Designing a nanobody against thioredoxin

The nanobody covers a surface of thioredoxin made mostly of loops, along with the start of a helix and part of a strand. Here an exposed tryptophan, prolines and isoleucines lie around the active site, flanked by an arginine and a lysine.

The target sequence: MSTVPYIKDSEFDSILTYEGPVVVDFTAPWCGPCRKISPLMEQLAEDYKDRVQVVKIDIDADKATAKKYTIRSIPAVLIFKGGELVENIVGVAPYEKFTAALEQQLQG

The starting nanobody: QVQLVETGGGLVQPGGSLRLSCTASGFSIIDYFMNWVRQAPGKGLEWLSGIMGEGAYAYYADSVKGRFTISRDNAKNTLYLQMNSLQPDDTAVYFCAKASNPGGVILDLEELDIWGQGTQVTVSS

Folding the sequences together gives this model.
Amino acid sequence: MSTVPYIKDSEFDSILTYEGPVVVDFTAPWCGPCRKISPLMEQLAEDYKDRVQVVKIDIDADKATAKKYTIRSIPAVLIFKGGELVENIVGVAPYEKFTAALEQQLQG
Amino acid sequence: QVQLVETGGGLVQPGGSLRLSCTASGFSIIDYFMNWVRQAPGKGLEWLSGIMGEGAYAYYADSVKGRFTISRDNAKNTLYLQMNSLQPDDTAVYFCAKASNPGGVILDLEELDIWGQGTQVTVSS
């Protein structure tokens, strides 16, 4: 079963205090292409366990964070480090794009 | 070099049907969320329908659900909108438009980067 949790808008600021990269998957249950991203996010969470936090936001249930970051299409995967947005991957992308982005952030 | 060209507009009586076509060049529609949007006289843009090129995911605005059907022919690189039960308030310029990012479903019309010139549909009472 999925290990990547959904978070609420109210939890967003707290999750960004994590010591390491934070990966946020903006998604919705009706979004067909998002189903291609979901297993990649699960794999990412497993492969980077204890070094990276991976979470999801349902843009229908929690709208404020998506609005704040001007999410205009889904799936959209945003990566944060030190509380700052460092990567924005929109649409379906191969797993290697996410791992390359994380490896760049873990070099620091 | 990238363009979308709509055809199939015209004058139709209330209750009638039309089929719009939109032929793409310079890119393959299979990679993108493709959309129909209309603009009635003196009104803003109204998103009507969108379809993913892969996976047969089609989406409709409530105003057209059940009357309009979006489809595509990937071999002809062409998007279609079948419009049934047309009423005078369906009178508008109809545009096809491409989402900017491959594999993403749009949430906002600003995500549509390539637009056709539009085709006029007039439903006269």

All structures and binding outcomes here are computed, not measured. Numbering runs sequentially along each chain, without an antibody scheme. The binder meets the target through its CDR2 and CDR3 loops, and each candidate is compared with the parent sequence, the best design so far.

In the binder's CDR2, Tyr59 rests against target Trp30 and hydrogen-bonds to the backbone of Gly32. What does Tyr59Phe do?

Prediction: The calculation disfavors it, and no reliable bound structure emerges. Losing the hydroxyl may leave a large ring without the bond that helps position it.

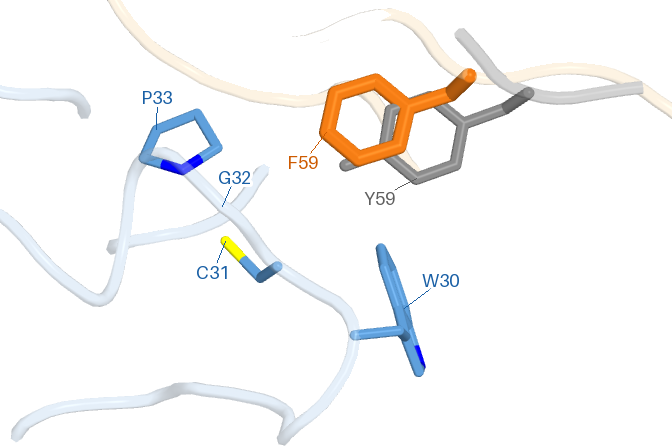
Tyr59Phe, with the old side chain gray, the new one orange, and target Trp30, Cys31, Gly32 and Pro33 blue. Here and below, any dashes link polar atoms that lie close in one sampled model; the discussion ignores those that don't recur across predictions.

In CDR3, Pro102 grazes target Val90, Gly91 and Val92, while Glu111 lies against target Arg72 and Ser73. How does Pro102Ala with Glu111Tyr fare?

Prediction: This candidate is disfavored, and its placement is uncertain. A looser loop or a bulky ring beside Arg72 could be responsible.

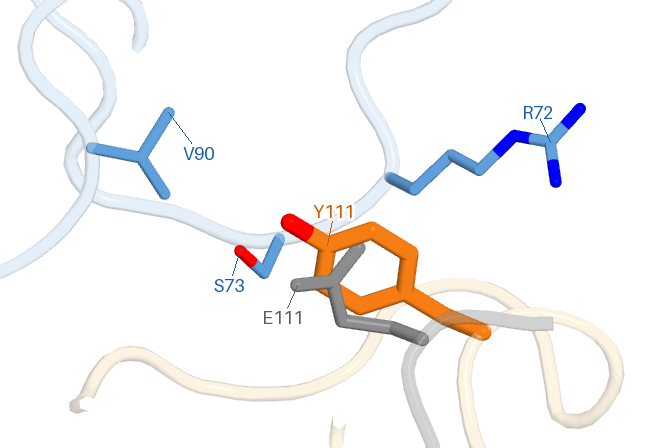
Glu111Tyr with target Arg72, Ser73 and Val90.

Suppose Tyr59Leu replaces the tyrosine at target Trp30 and Gly32, while Ile106Leu alters a residue that brushes target Arg72 and Ser73. What follows?

Prediction: The two designs come out about level, and the parent sequence stays. Leu59 meets target Pro33, as binder Tyr57 now does, and Leu106 keeps the light contacts. This repacking may offset the lost hydrogen bond in a way phenylalanine cannot.

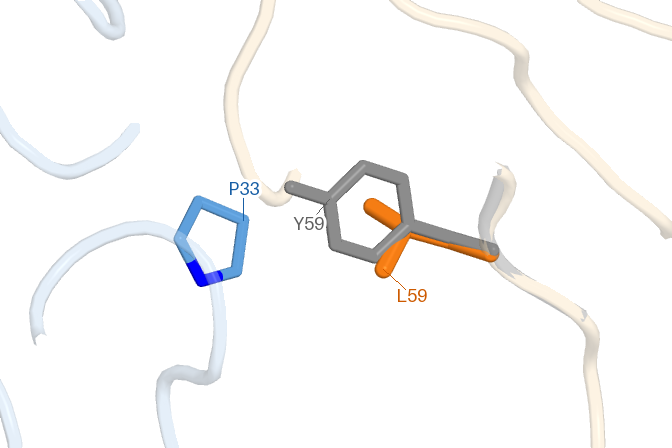
Tyr59Leu near target Pro33, with the old binder laid onto the new pose.

Gly55 in CDR2 has no steady contact with the target. Does Gly55Glu make a difference?

Prediction: The calculation favors it, and Gly55Glu joins the parent sequence. The glutamate forms a salt bridge with Lys36 on the target's helix, which probably accounts for the gain.

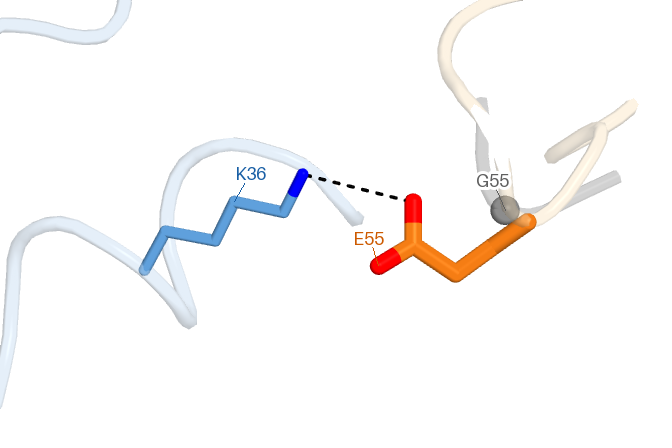
Gly55Glu with target Lys36.

Binder Asp108 and Glu110 both lean on target Arg72, the first with a backbone hydrogen bond and the second with a salt bridge. What about Asp108Asn plus Glu110Asp?

Prediction: The pair is disfavored and yields no dependable pose. Neutralizing one acid and shortening the other may weaken the attraction to arginine, though their effects cannot be separated.

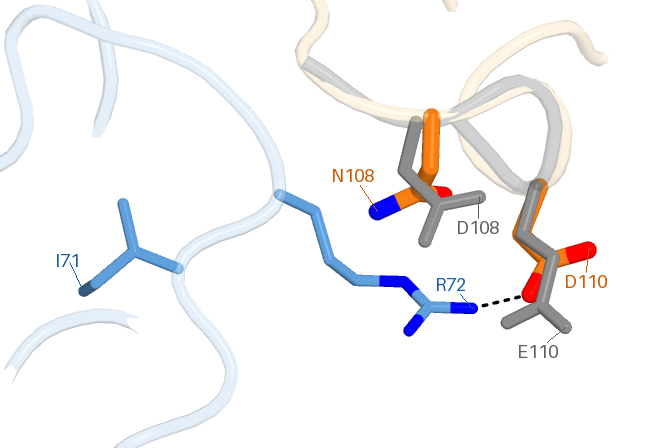
Asp108Asn and Glu110Asp with target Ile71 and Arg72.

Binder Gly103 shares a backbone hydrogen bond with target Val92. What if Gly103Leu accompanies Glu110Asp, which shortens the acid paired with target Arg72?

Prediction: The calculation disfavors this candidate and cannot place it confidently. Leucine may crowd the backbone pairing, or aspartate may fall short of the arginine.

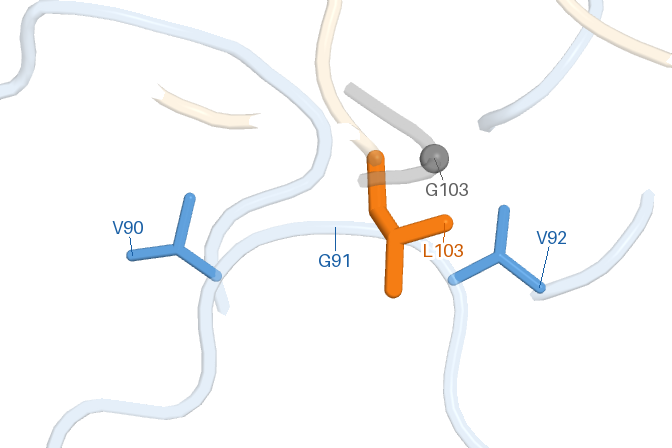
Gly103Leu with target Val90, Gly91 and Val92.

And Gly103Asp alone, at that same backbone contact with target Val92?

Prediction: It too is disfavored, with no settled pose. Since this edit stands alone, it suggests that the close approach depends on glycine's small size or backbone freedom.

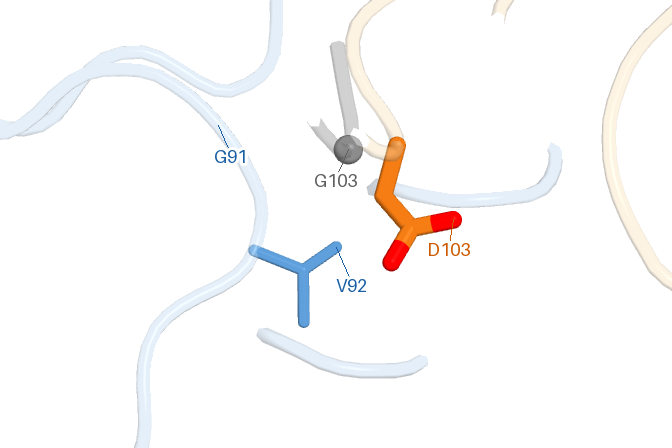
Gly103Asp with target Gly91 and Val92.

Binder Glu55 pairs with target Lys36. How does Glu55Asp, with the same charge and one carbon fewer, compare?

Prediction: Aspartate is disfavored, and the complex is poorly defined. Reach seems to matter as well as charge.

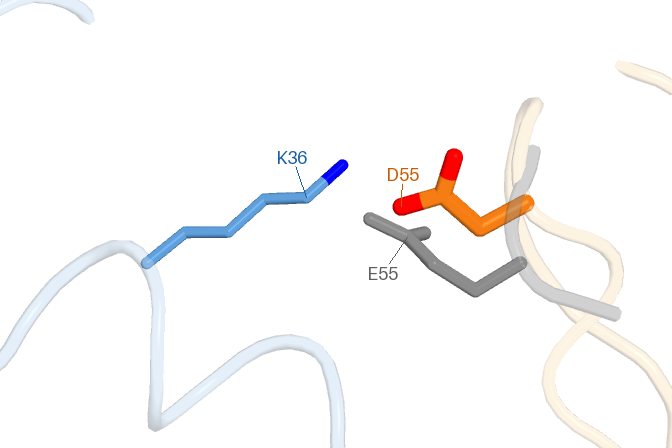
Glu55Asp with target Lys36.

Binder Asn101 sits against target Val90, near the bond from Gly103 to target Val92. What comes of Asn101Gln with Gly103Thr?

Prediction: The calculation disfavors the combination and leaves its position unresolved. That fits a preference for glycine at 103, although the longer glutamine may contribute.

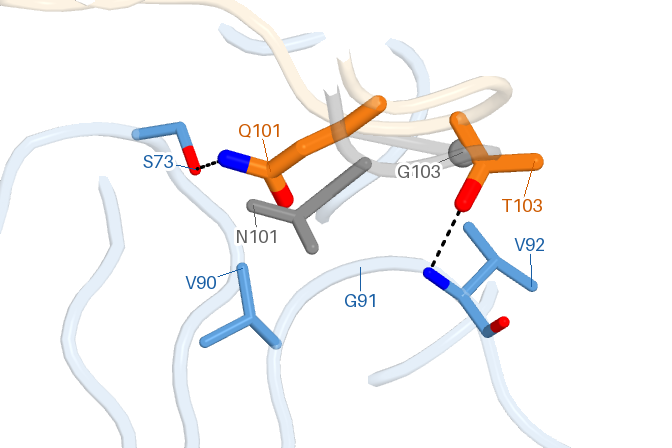
Asn101Gln and Gly103Thr with target Ser73, Val90, Gly91 and Val92.

What happens when Glu55Tyr puts an aromatic ring in place of the acid that bridges to target Lys36?

Prediction: This edit is strongly disfavored, and no convincing pose appears. Tyrosine gives up the charge and adds bulk, which may be why it costs more than aspartate.

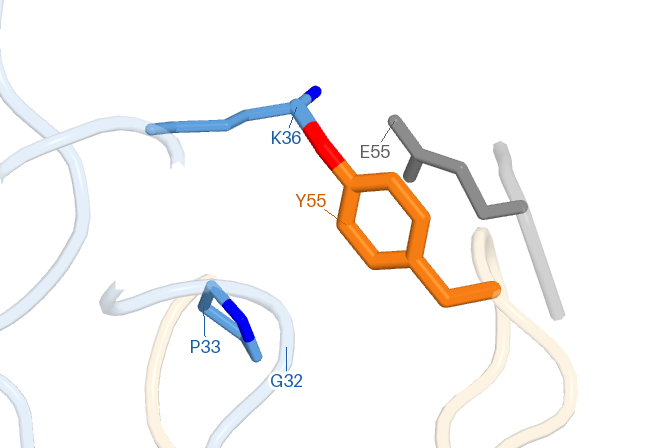
Glu55Tyr with target Gly32, Pro33 and Lys36.

Binder Val105 nestles among target Trp30, Pro33 and Ile74, pairing backbones with Ile74, while Tyr59 engages target Trp30 and Gly32. How do Tyr59Met and Val105His do together?

Prediction: They are heavily disfavored, without a trustworthy structure. Polar histidine may suit this hydrophobic patch poorly, and methionine lacks tyrosine's hydroxyl, but neither can be blamed alone.

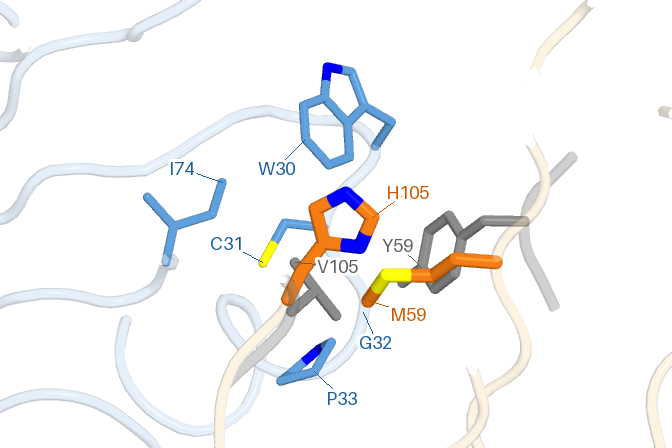
Tyr59Met and Val105His with target Trp30, Gly32, Pro33 and Ile74.

Binder Gly104 skims target Ile74, Pro75 and Gly91. What does the added methyl group of Gly104Ala do?

Prediction: The calculation strongly favors it, and the edit is carried forward. Alanine keeps those light contacts and also brushes target Ser73 and Val90. Such faint contacts hardly explain so large a gain; the methyl may fill a small gap or steady the loop.

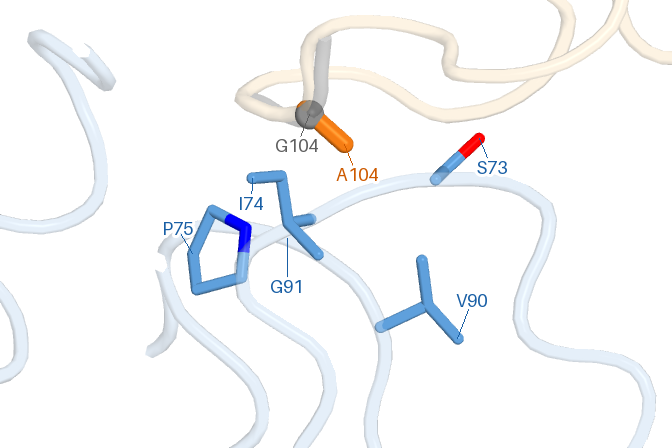
Gly104Ala with target Ser73, Ile74, Pro75, Val90 and Gly91.

Binder Ile106 just reaches target Arg72 and Ser73, and Glu111 rests on that arginine. Where does Ile106Trp with Glu111Thr land?

Prediction: It is disfavored by a wide margin, and its binding mode is unclear. Tryptophan may be too large here, though branched threonine could also disturb the loop.

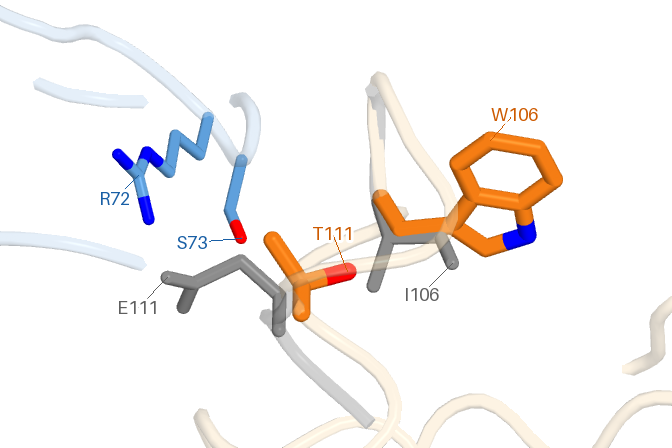
Ile106Trp and Glu111Thr with target Arg72 and Ser73.

Val105Met lengthens the hydrophobic side chain lying on target Trp30, Pro33 and Ile74. What is the effect?

Prediction: Methionine is disfavored. It keeps the backbone bond and the contacts with Trp30 and Pro33, but trades packing against Ile74 for target Cys31. Compact, branched valine probably fits this spot more closely.

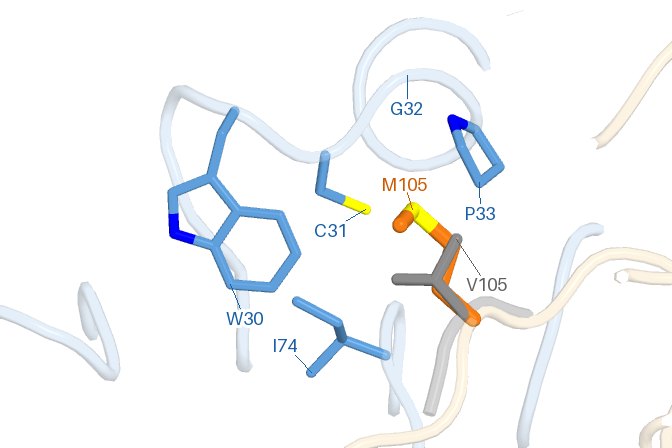
Val105Met with target Trp30, Cys31, Pro33 and Ile74.

Ala58 in CDR2 makes no lasting target contact, whereas Glu111 in CDR3 touches target Arg72. What about Ala58Ile with Glu111Ala?

Prediction: The calculation favors this candidate, so both edits enter the parent sequence. Ile58 still lacks a steady contact, Ala111 still touches Arg72, and binder Tyr57 gains a hydrogen bond to the backbone of target Gly32. A small shift in CDR2 is plausible, but neither edit earns the credit alone.

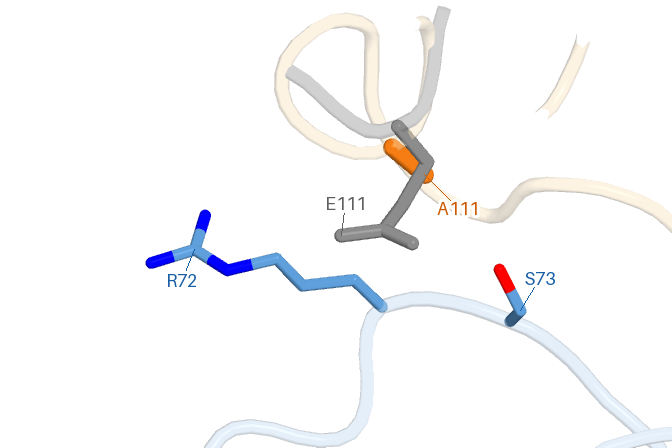
Glu111Ala with target Arg72 and Ser73.

Besides making that bond, binder Tyr57 covers target Gly32 and Pro33. Binder Leu107 sits among target Trp30, Ile59, Ile71, Arg72 and Ile74, pairing backbones with Arg72. What do Tyr57Phe and Leu107Asp bring?

Prediction: The pair is sharply disfavored, with no secure placement. Putting a charge among hydrophobic residues is probably costly, and the missing tyrosine hydroxyl may add to the loss.

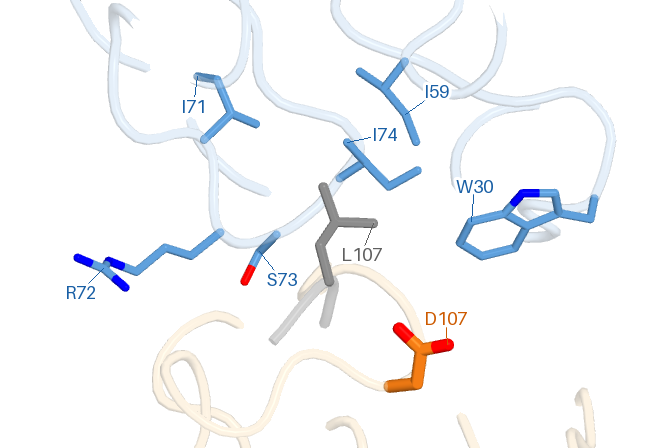
Leu107Asp, laid onto the earlier design's pose, with target Trp30, Ile59, Ile71, Arg72 and Ile74.

Phe33 in the binder's CDR1 has no consistent partner on the target. Does Phe33Met matter?

Prediction: The calculation is roughly indifferent, and the edit is not kept. Methionine finds no partner either, and binder Val105 loses its packing against target Ile74 at no evident cost, so that contact alone may not be decisive.

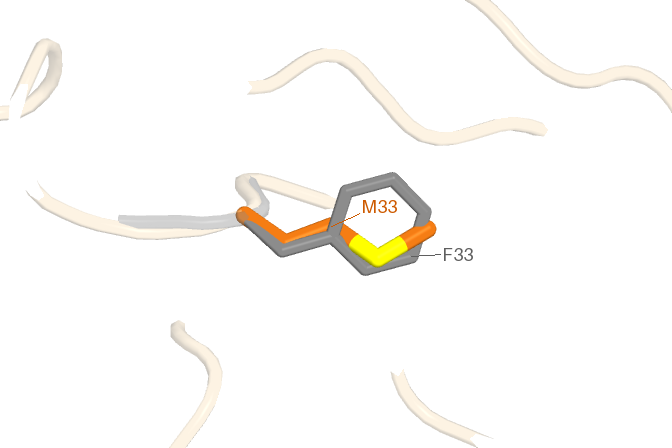
Phe33Met, with no target residue close enough to draw.

Ser100 in CDR3 also lacks a steady target contact. What does the positive charge of Ser100Lys do?

Prediction: It is neither favored nor disfavored, and the parent sequence stands. Lysine does not engage the target, which likely explains the tolerance.

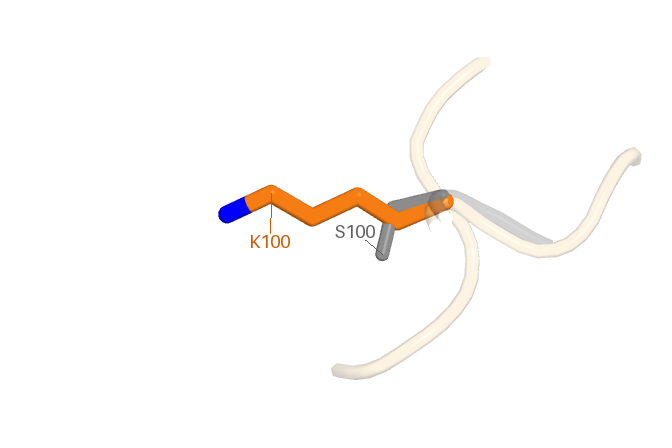
Ser100Lys, with no target residue close enough to draw.

The best design carries Gly55Glu, Ala58Ile, Gly104Ala and Glu111Ala. The calculation strongly favors it over the start and models its interface with confidence.

Its sequence: QVQLVETGGGLVQPGGSLRLSCTASGFSIIDYFMNWVRQAPGKGLEWLSGIMGEEAYIYYADSVKGRFTISRDNAKNTLYLQMNSLQPDDTAVYFCAKASNPGAVILDLEALDIWGQGTQVTVSS

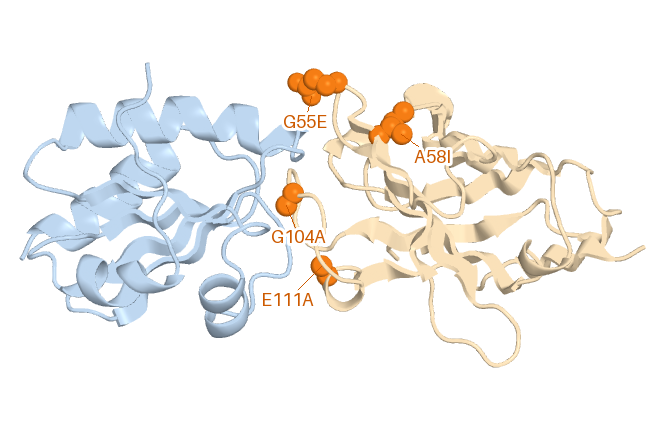
The final complex, with the target pale blue, the binder pale orange, and side chains that differ from the start as orange spheres.

What, then, does this target want? At the center, the predictions favor hydrophobic Val105 and Leu107 on the binder, lying against target Trp30 and Ile74 while their backbones bond to target Ile74 and Arg72. Nearby they favor small residues: glycine at 103 for the backbone bond to target Val92, and alanine at 104. In CDR2, Tyr57 and Tyr59 supply rings and hydrogen bonds along target Trp30 to Pro33, although leucine at 59 is tolerated in one paired candidate.

At the edges, the predictions favor acids that reach the target's positive charges, with Glu55 facing Lys36, and Asp108 and Glu110 facing Arg72. Binder position 111 can do without its acid, at least alongside Ile58. The changes to avoid, on this computed evidence, are shortening or neutralizing the salt-bridging acids, adding a side chain at 103, and putting longer, polar or charged residues into the hydrophobic center.